Editing a minibinder against the PqqA binding protein of Xanthomonas campestris pv. campestris

This site on the PqqA binding protein poses a mixed chemical problem. It offers a strand edge with backbone groups available for hydrogen bonding, and hydrophobic patches interspersed with acidic and basic side chains. A binder has to cover the nonpolar surface without leaving those polar groups buried and unpaired.

Target sequence: MSTISRDSCPALRAGVRLQHDRARDQWVLLAPERVVELDDIALVVAQRYDGTQSLAQIAQTLAAEFDADASEIETDVIELTTTLHQKRLLRL

Starting binder, 76 residues: GMSEEEFYKLFDELSQNPNFKKIWDEHIKRYGKPKKKKKKKKKKKKKKGEEWGTGSFSDFEVSAEELKEIKRKIEQ

Predicted starting complex, target first:
């Protein structure tokens, strides 16, 4: 099992897409045979999974955007990414 | 199981139906798992309207079988 770290550069697995559910006004990760709901923070993180940015880089970008502590954001990003990876939604 | 294209079309169909939210909420209340939410961590910043208050990612996943059930309820 691959371990998520600040140096990981994840992307969505093939067949996983970020989708807006207009009826419920809810953003989701739409995967084969399942849907995972995202809150606002998870959405902004998931939009940046492009296979080329490390989680540290994503956290720095979000820290600038939210004018917030990059270290705290990095911890949260790693936690979220670990969860999504365990659900087999990401590739590294 | 359902093919990827069939599943995406199912979701697109449901997401465009104005009754989807109502039937979805009833289904989750009756048969679904309660959503667990972690306490949000907040940092006070002089920032208009937005803050990084960590919403914990909930363990809220919905299967194709649950979506098929909801479609049947909408169509009855």
């Amino acid at each position: 099992m691959s371990t998520i770290s600040r140096d990981s550069c994840p992307a969505l697995r093939a067949g996983v897409r970020l989708q807006h559910d207009r009826a419920r006004d809810q953003w989701v990760l739409l995967a084969p045979e399942r849907v995972v709901e995202l809150d606002d923070i998870a959405l902004v993180v998931a939009q940046r999974y492009d296979g080329t940015q490390s989680l540290a880089q994503i956290a720095q970008t979000l820290a600038a955007e939210f004018d917030a502590d990059a270290s705290e954001i990095e911890t949260d990003v790693i936690e979220l990414t670990t969860t999504l990876h365990q659900k087999r939604l990401l590739r590294l | 199981g359902m093919s990827e294209e069939e599943f995406y079309k199912l979701f697109d169909e449901l997401s465009q139906n104005p009754n989807f939210k109502k039937i979805w909420d009833e289904h989750i209340k009756r048969y679904g798992k309660p959503k667990k939410k972690k306490k949000k961590k907040k940092k006070k910043k002089k920032k208009k309207g937005e803050e990084w208050g960590t919403g914990s990612f909930s363990d809220f996943e919905v299967s194709a079988e649950e979506l098929k059930e909801i479609k049947r309820k909408i169509e009855q």

Every structure and effect described here is a computed prediction, not a measurement. In the starting model, the binder's first two helices lie against the target's strands and the turn between them. Its Trp52 rests among the target's helices, and a short binder strand pairs with the target's Val35 and Glu37.

Round 1 makes F7A in the first helix, and the edit is predicted to be neutral. The phenyl ring covers the target's Leu30, Ala31, Glu33, Arg34 and Val35, whereas alanine reaches only Pro32. The binder shifts, and its Glu4 gains salt bridges to the target's Arg13 and Arg88, which may offset the lost packing. The starting design remains the current lead.

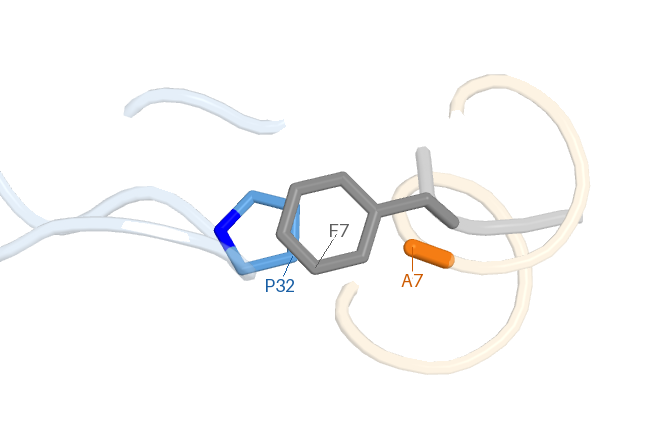
F7A beside the target's Pro32, with the old binder laid onto the new pose, the old side chain gray, the new one orange and target residues blue. Dashes in these pictures mark polar contacts in a single prediction; a bond that most other predictions lack is treated as absent in the text.

Round 2 tries F11R in the same helix, and the design ranks about level with the current lead. Phe11 lies against the target's Gln19, Asp21, Val28, Leu30 and Val35. The arginine variant cannot be placed reliably, so contacts do not explain the tie. The edit is dropped.

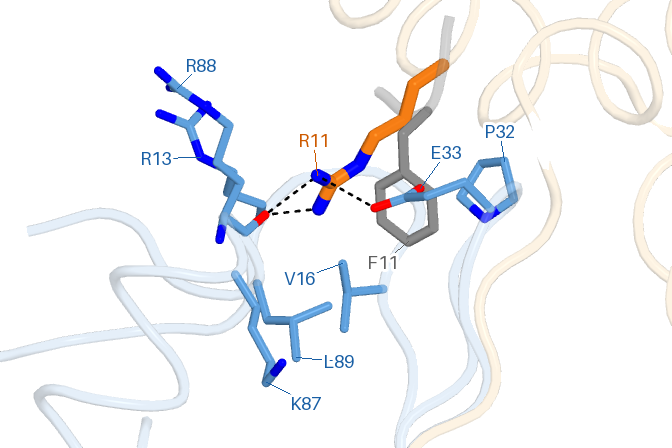
F11R with the old binder laid onto the new pose, showing target residues including Arg13, Pro32, Glu33 and Arg88.

Round 3, K21R in the second helix, leaves the ranking essentially unchanged. Lysine rests against the target's Arg24, and arginine keeps that contact while adding a hydrogen bond to its backbone. The binder's Phe7 meanwhile loses some packing, so small gains and losses may cancel. Lys21 stays.

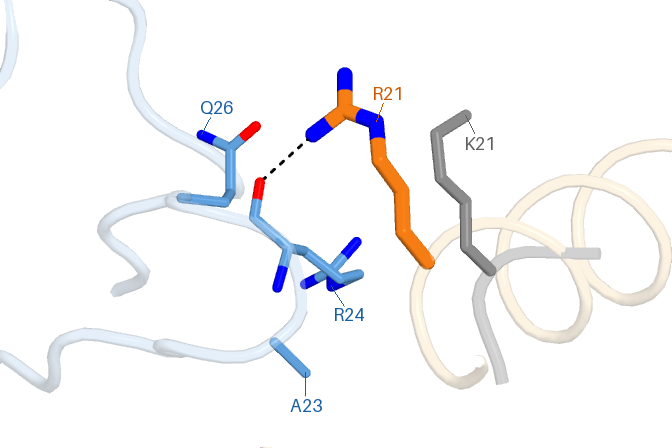
K21R with the target's Ala23, Arg24 and Gln26.

Round 4 puts E51V in the long loop, with a neutral predicted effect. Glutamate only grazes the target's Phe66, and valine only grazes Ile41 and Phe66. The position is probably too peripheral to bury a hydrophobic side chain, and the edit is not kept.

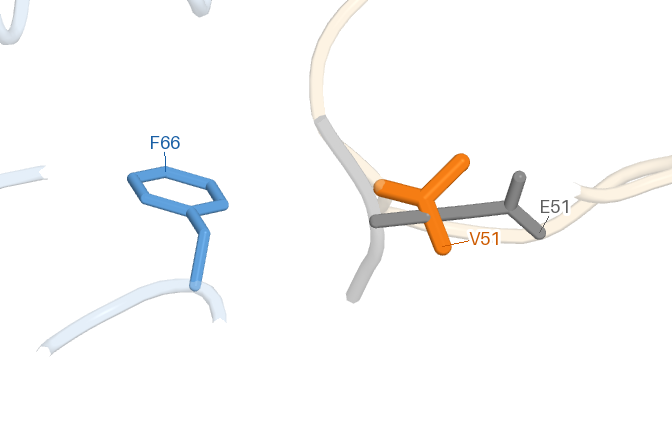
E51V near the target's Phe66.

Round 5 combines the loop edits K45F and W52T, and by the model the design is about as likely to bind as before. Lys45 has no lasting partner, but Trp52 sits among the target's Ile41, Leu62, Phe66 and Ile73 and hydrogen bonds to Asp76. The variant's pose is uncertain, so the tie is weak evidence that the indole is dispensable. Neither edit carries forward.

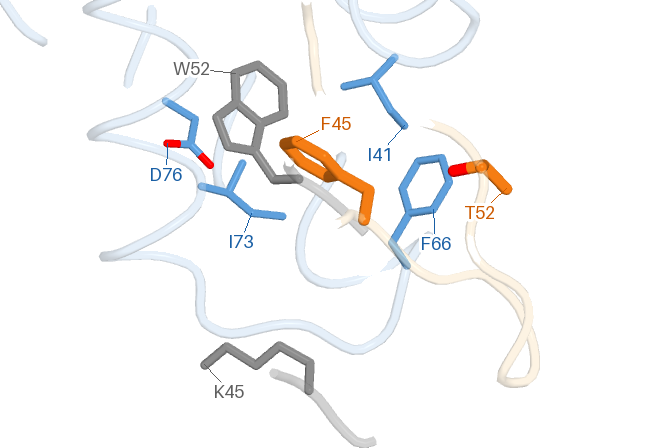
W52T and K45F, with the old binder laid onto the new pose and the target's Ile41, Phe66, Ile73 and Asp76 drawn.

Round 6 pairs S58V with F60Y in the binder's strand, and together they are predicted to strengthen binding. Beforehand, Ser58 has no stable contact and Phe60 pairs with the backbone of the target's Glu37. Now Val58 takes that pairing, and Tyr60 bonds to the backbone of the target's Val35 while still lying against Glu37. The strand register thus slides by two residues. The binder's Asp12 also gains a hydrogen bond to the target's Gln19, though its Phe7 loses some packing. Valine's preference for strands may help, but this round cannot separate the edits. Both enter the current lead.

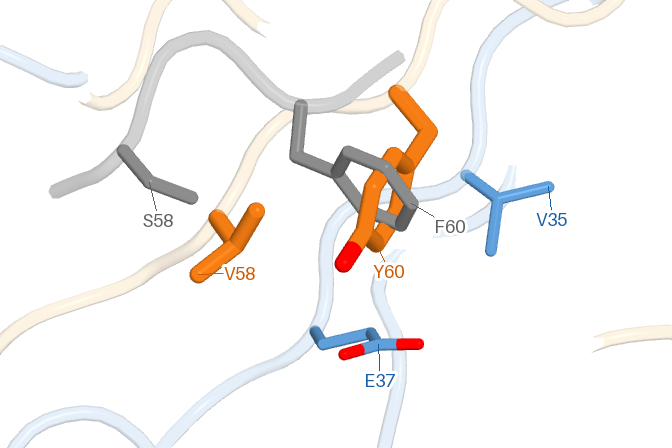
F60Y and S58V with the target's Val35 and Glu37, the old binder laid onto the new pose.

Round 7 makes T54S in the loop and Y60F in the strand, a combination predicted to be neutral. Thr54 only brushes the target, while serine settles against its Asp76. Phenylalanine keeps tyrosine's contacts with the target's Val35 and Glu37, suggesting that the hydroxyl matters little. The current lead is unchanged.

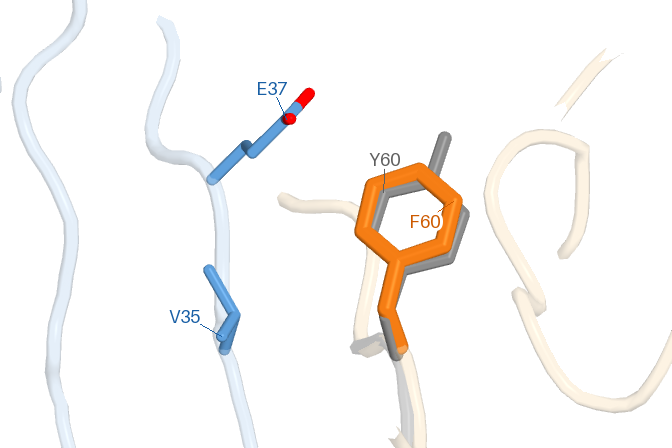
Y60F beside the target's Val35 and Glu37.

Round 8 brings S56R and D59F, and the design ranks far lower. Ser56, just before the strand, holds the target's Asp39 through backbone and side-chain hydrogen bonds, which arginine exchanges for a salt bridge to Glu79. Asp59 pairs with the target's Arg34 and Lys87, whereas phenylalanine lies against Val36, Leu38, Leu80, Thr83 and Leu84. The added hydrophobic contact apparently cannot replace the lost polar links, although either edit could be responsible. Both are discarded.

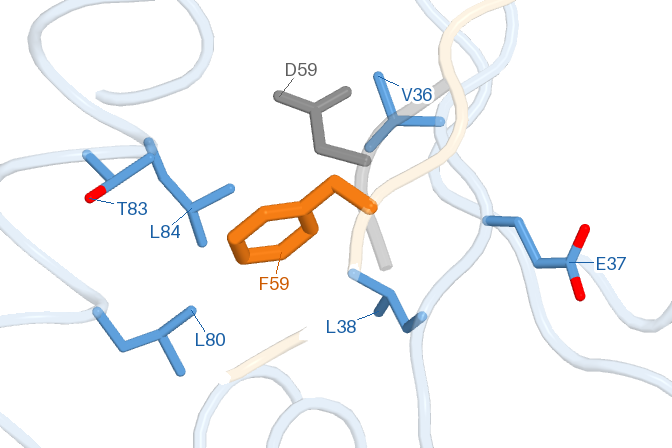
D59F with the old binder laid onto the new pose, among target residues including Val36, Leu38, Leu80, Thr83 and Leu84.

Round 9 tests D59E alone, which is predicted to be slightly beneficial. Glutamate keeps the salt bridges to the target's Arg34 and Lys87 and the contact with Val36, and the binder's Phe7 picks up the target's Leu30. The longer side chain may reach the basic pair more comfortably, but the contacts differ too little to be sure. This becomes the current lead.

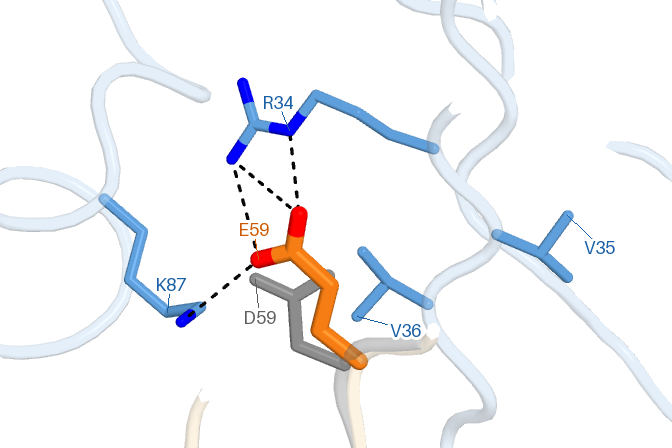
D59E with the target's Arg34, Val35, Val36 and Lys87.

Round 10 makes F11Y in the first helix, and by the model the design is more likely to bind. The ring still covers the target's Asp21, Leu30 and Val35, and the new hydroxyl hydrogen bonds to Asp21 and Arg24. Tyrosine seems to suit a hydrophobic patch with a charged rim, since it can engage both. The edit joins the current lead.

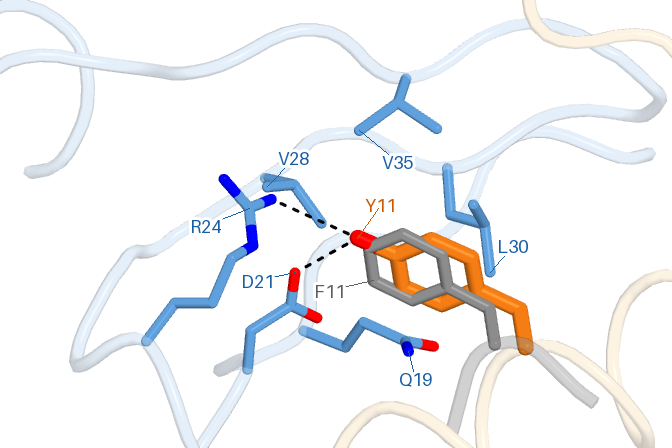
F11Y among the target's Gln19, Asp21, Arg24, Val28, Leu30 and Val35.

Round 11, Y60N in the strand, neither strengthens nor weakens predicted binding appreciably. Asparagine preserves the backbone bond to the target's Val35 and replaces ring packing on Glu37 with a hydrogen bond. Backbone pairing probably matters more here than aromatic character. Tyr60 is retained.

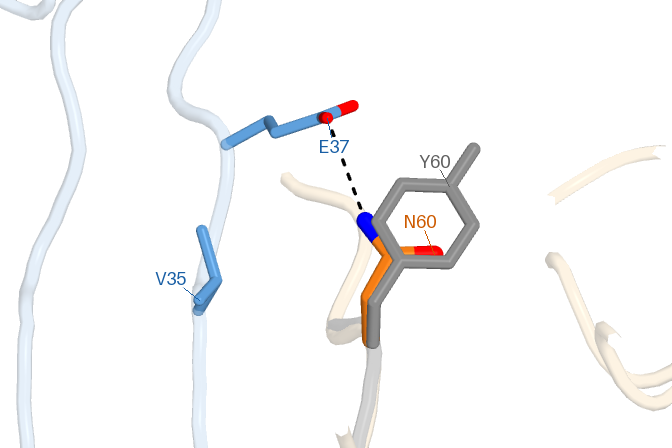
Y60N beside the target's Val35 and Glu37.

Round 12 places T54P in the loop, and the variant ranks alongside the current lead. Threonine rests on the target's Asp76, while proline makes only glancing contact with Asp39, Ile41 and Asp76. This side chain appears to contribute little, and the edit is left behind.

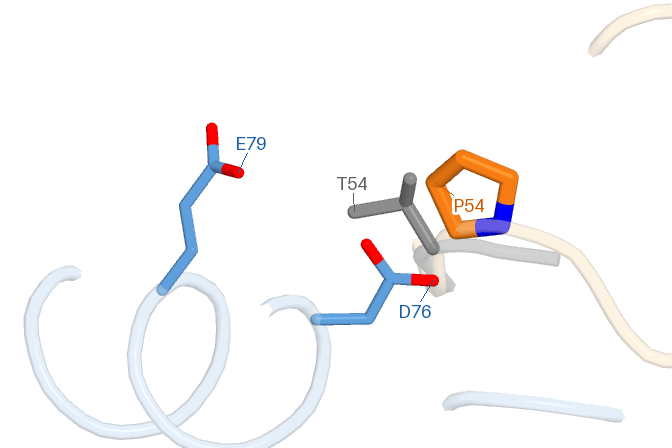
T54P near the target's Asp76 and Glu79.

Round 13 makes the reversion V58S, which is predicted to be neutral. Serine keeps the backbone pairing with the target's Glu37, so in this background the shifted register does not depend on valine. The current lead keeps Val58.

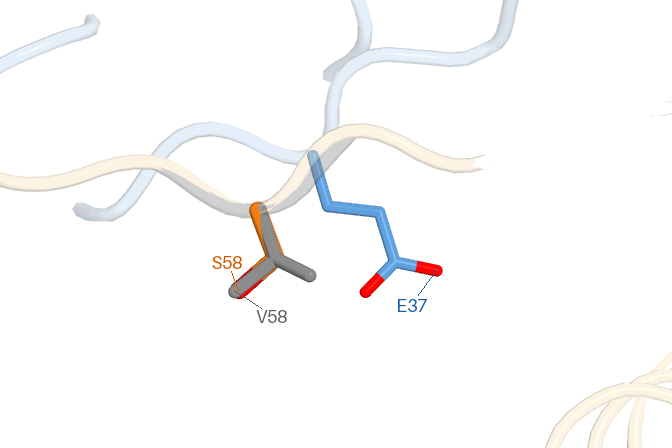
V58S beside the target's Glu37.

Round 14 makes V58G, and the edit is predicted to be strongly deleterious. The backbone bond to the target's Glu37 survives. The binder's Tyr8 loses packing on the target's Gly15, and its Asp12 loses the bond to Gln19, but the latter also happens with serine, so contacts hardly explain the size of the drop. Glycine's flexibility plausibly destabilizes a strand that either valine or serine can support. The edit is rejected.

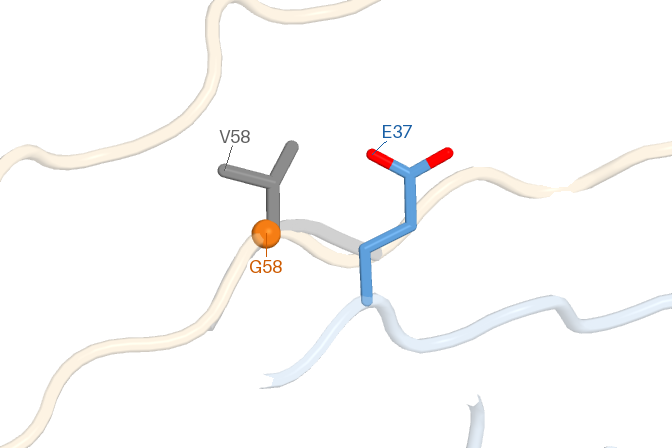
V58G beside the target's Glu37.

The best design is the one from round 10, carrying F11Y, S58V, D59E and F60Y. It ranks far higher than the start, and its interface is predicted with confidence.

Final sequence: GMSEEEFYKLYDELSQNPNFKKIWDEHIKRYGKPKKKKKKKKKKKKKKGEEWGTGSFVEYEVSAEELKEIKRKIEQ

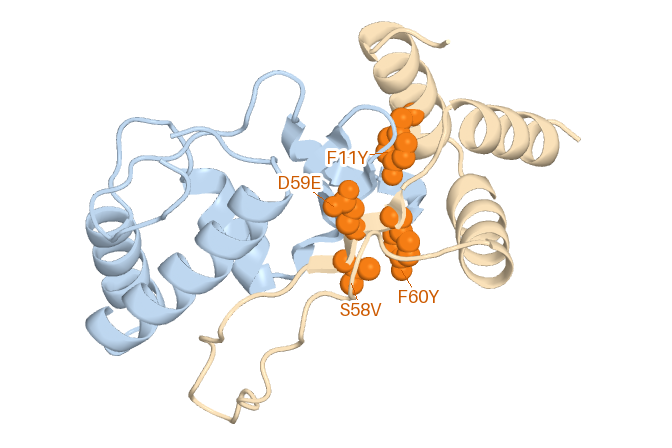
The final complex, with the target pale blue, the binder pale orange and side chains that differ from the start as orange spheres.

Against this target, the predictions favor a binder strand whose positions 58 and 60 pair with the backbone of the target's Glu37 and Val35. Valine or serine serves at 58, and tyrosine, phenylalanine or asparagine at 60. Between them, the preference is for an acid at 59, glutamate by a slight margin, facing the target's Arg34 and Lys87. At binder position 11, tyrosine is favored, covering the target's Leu30 and Val35 while bonding to Asp21 and Arg24.

The final model also sets the binder's Phe7 and Tyr8 around the target's Pro32, its Trp52 and Phe57 against the target's helices, and its Ser56 on the target's Asp39, although no round shows any of these to be individually essential. The substitutions tried at binder positions 21, 51 and 54 offer no predicted gain. The predictions argue against glycine at 58, and against jointly replacing Ser56 and the acid at 59 with arginine and phenylalanine.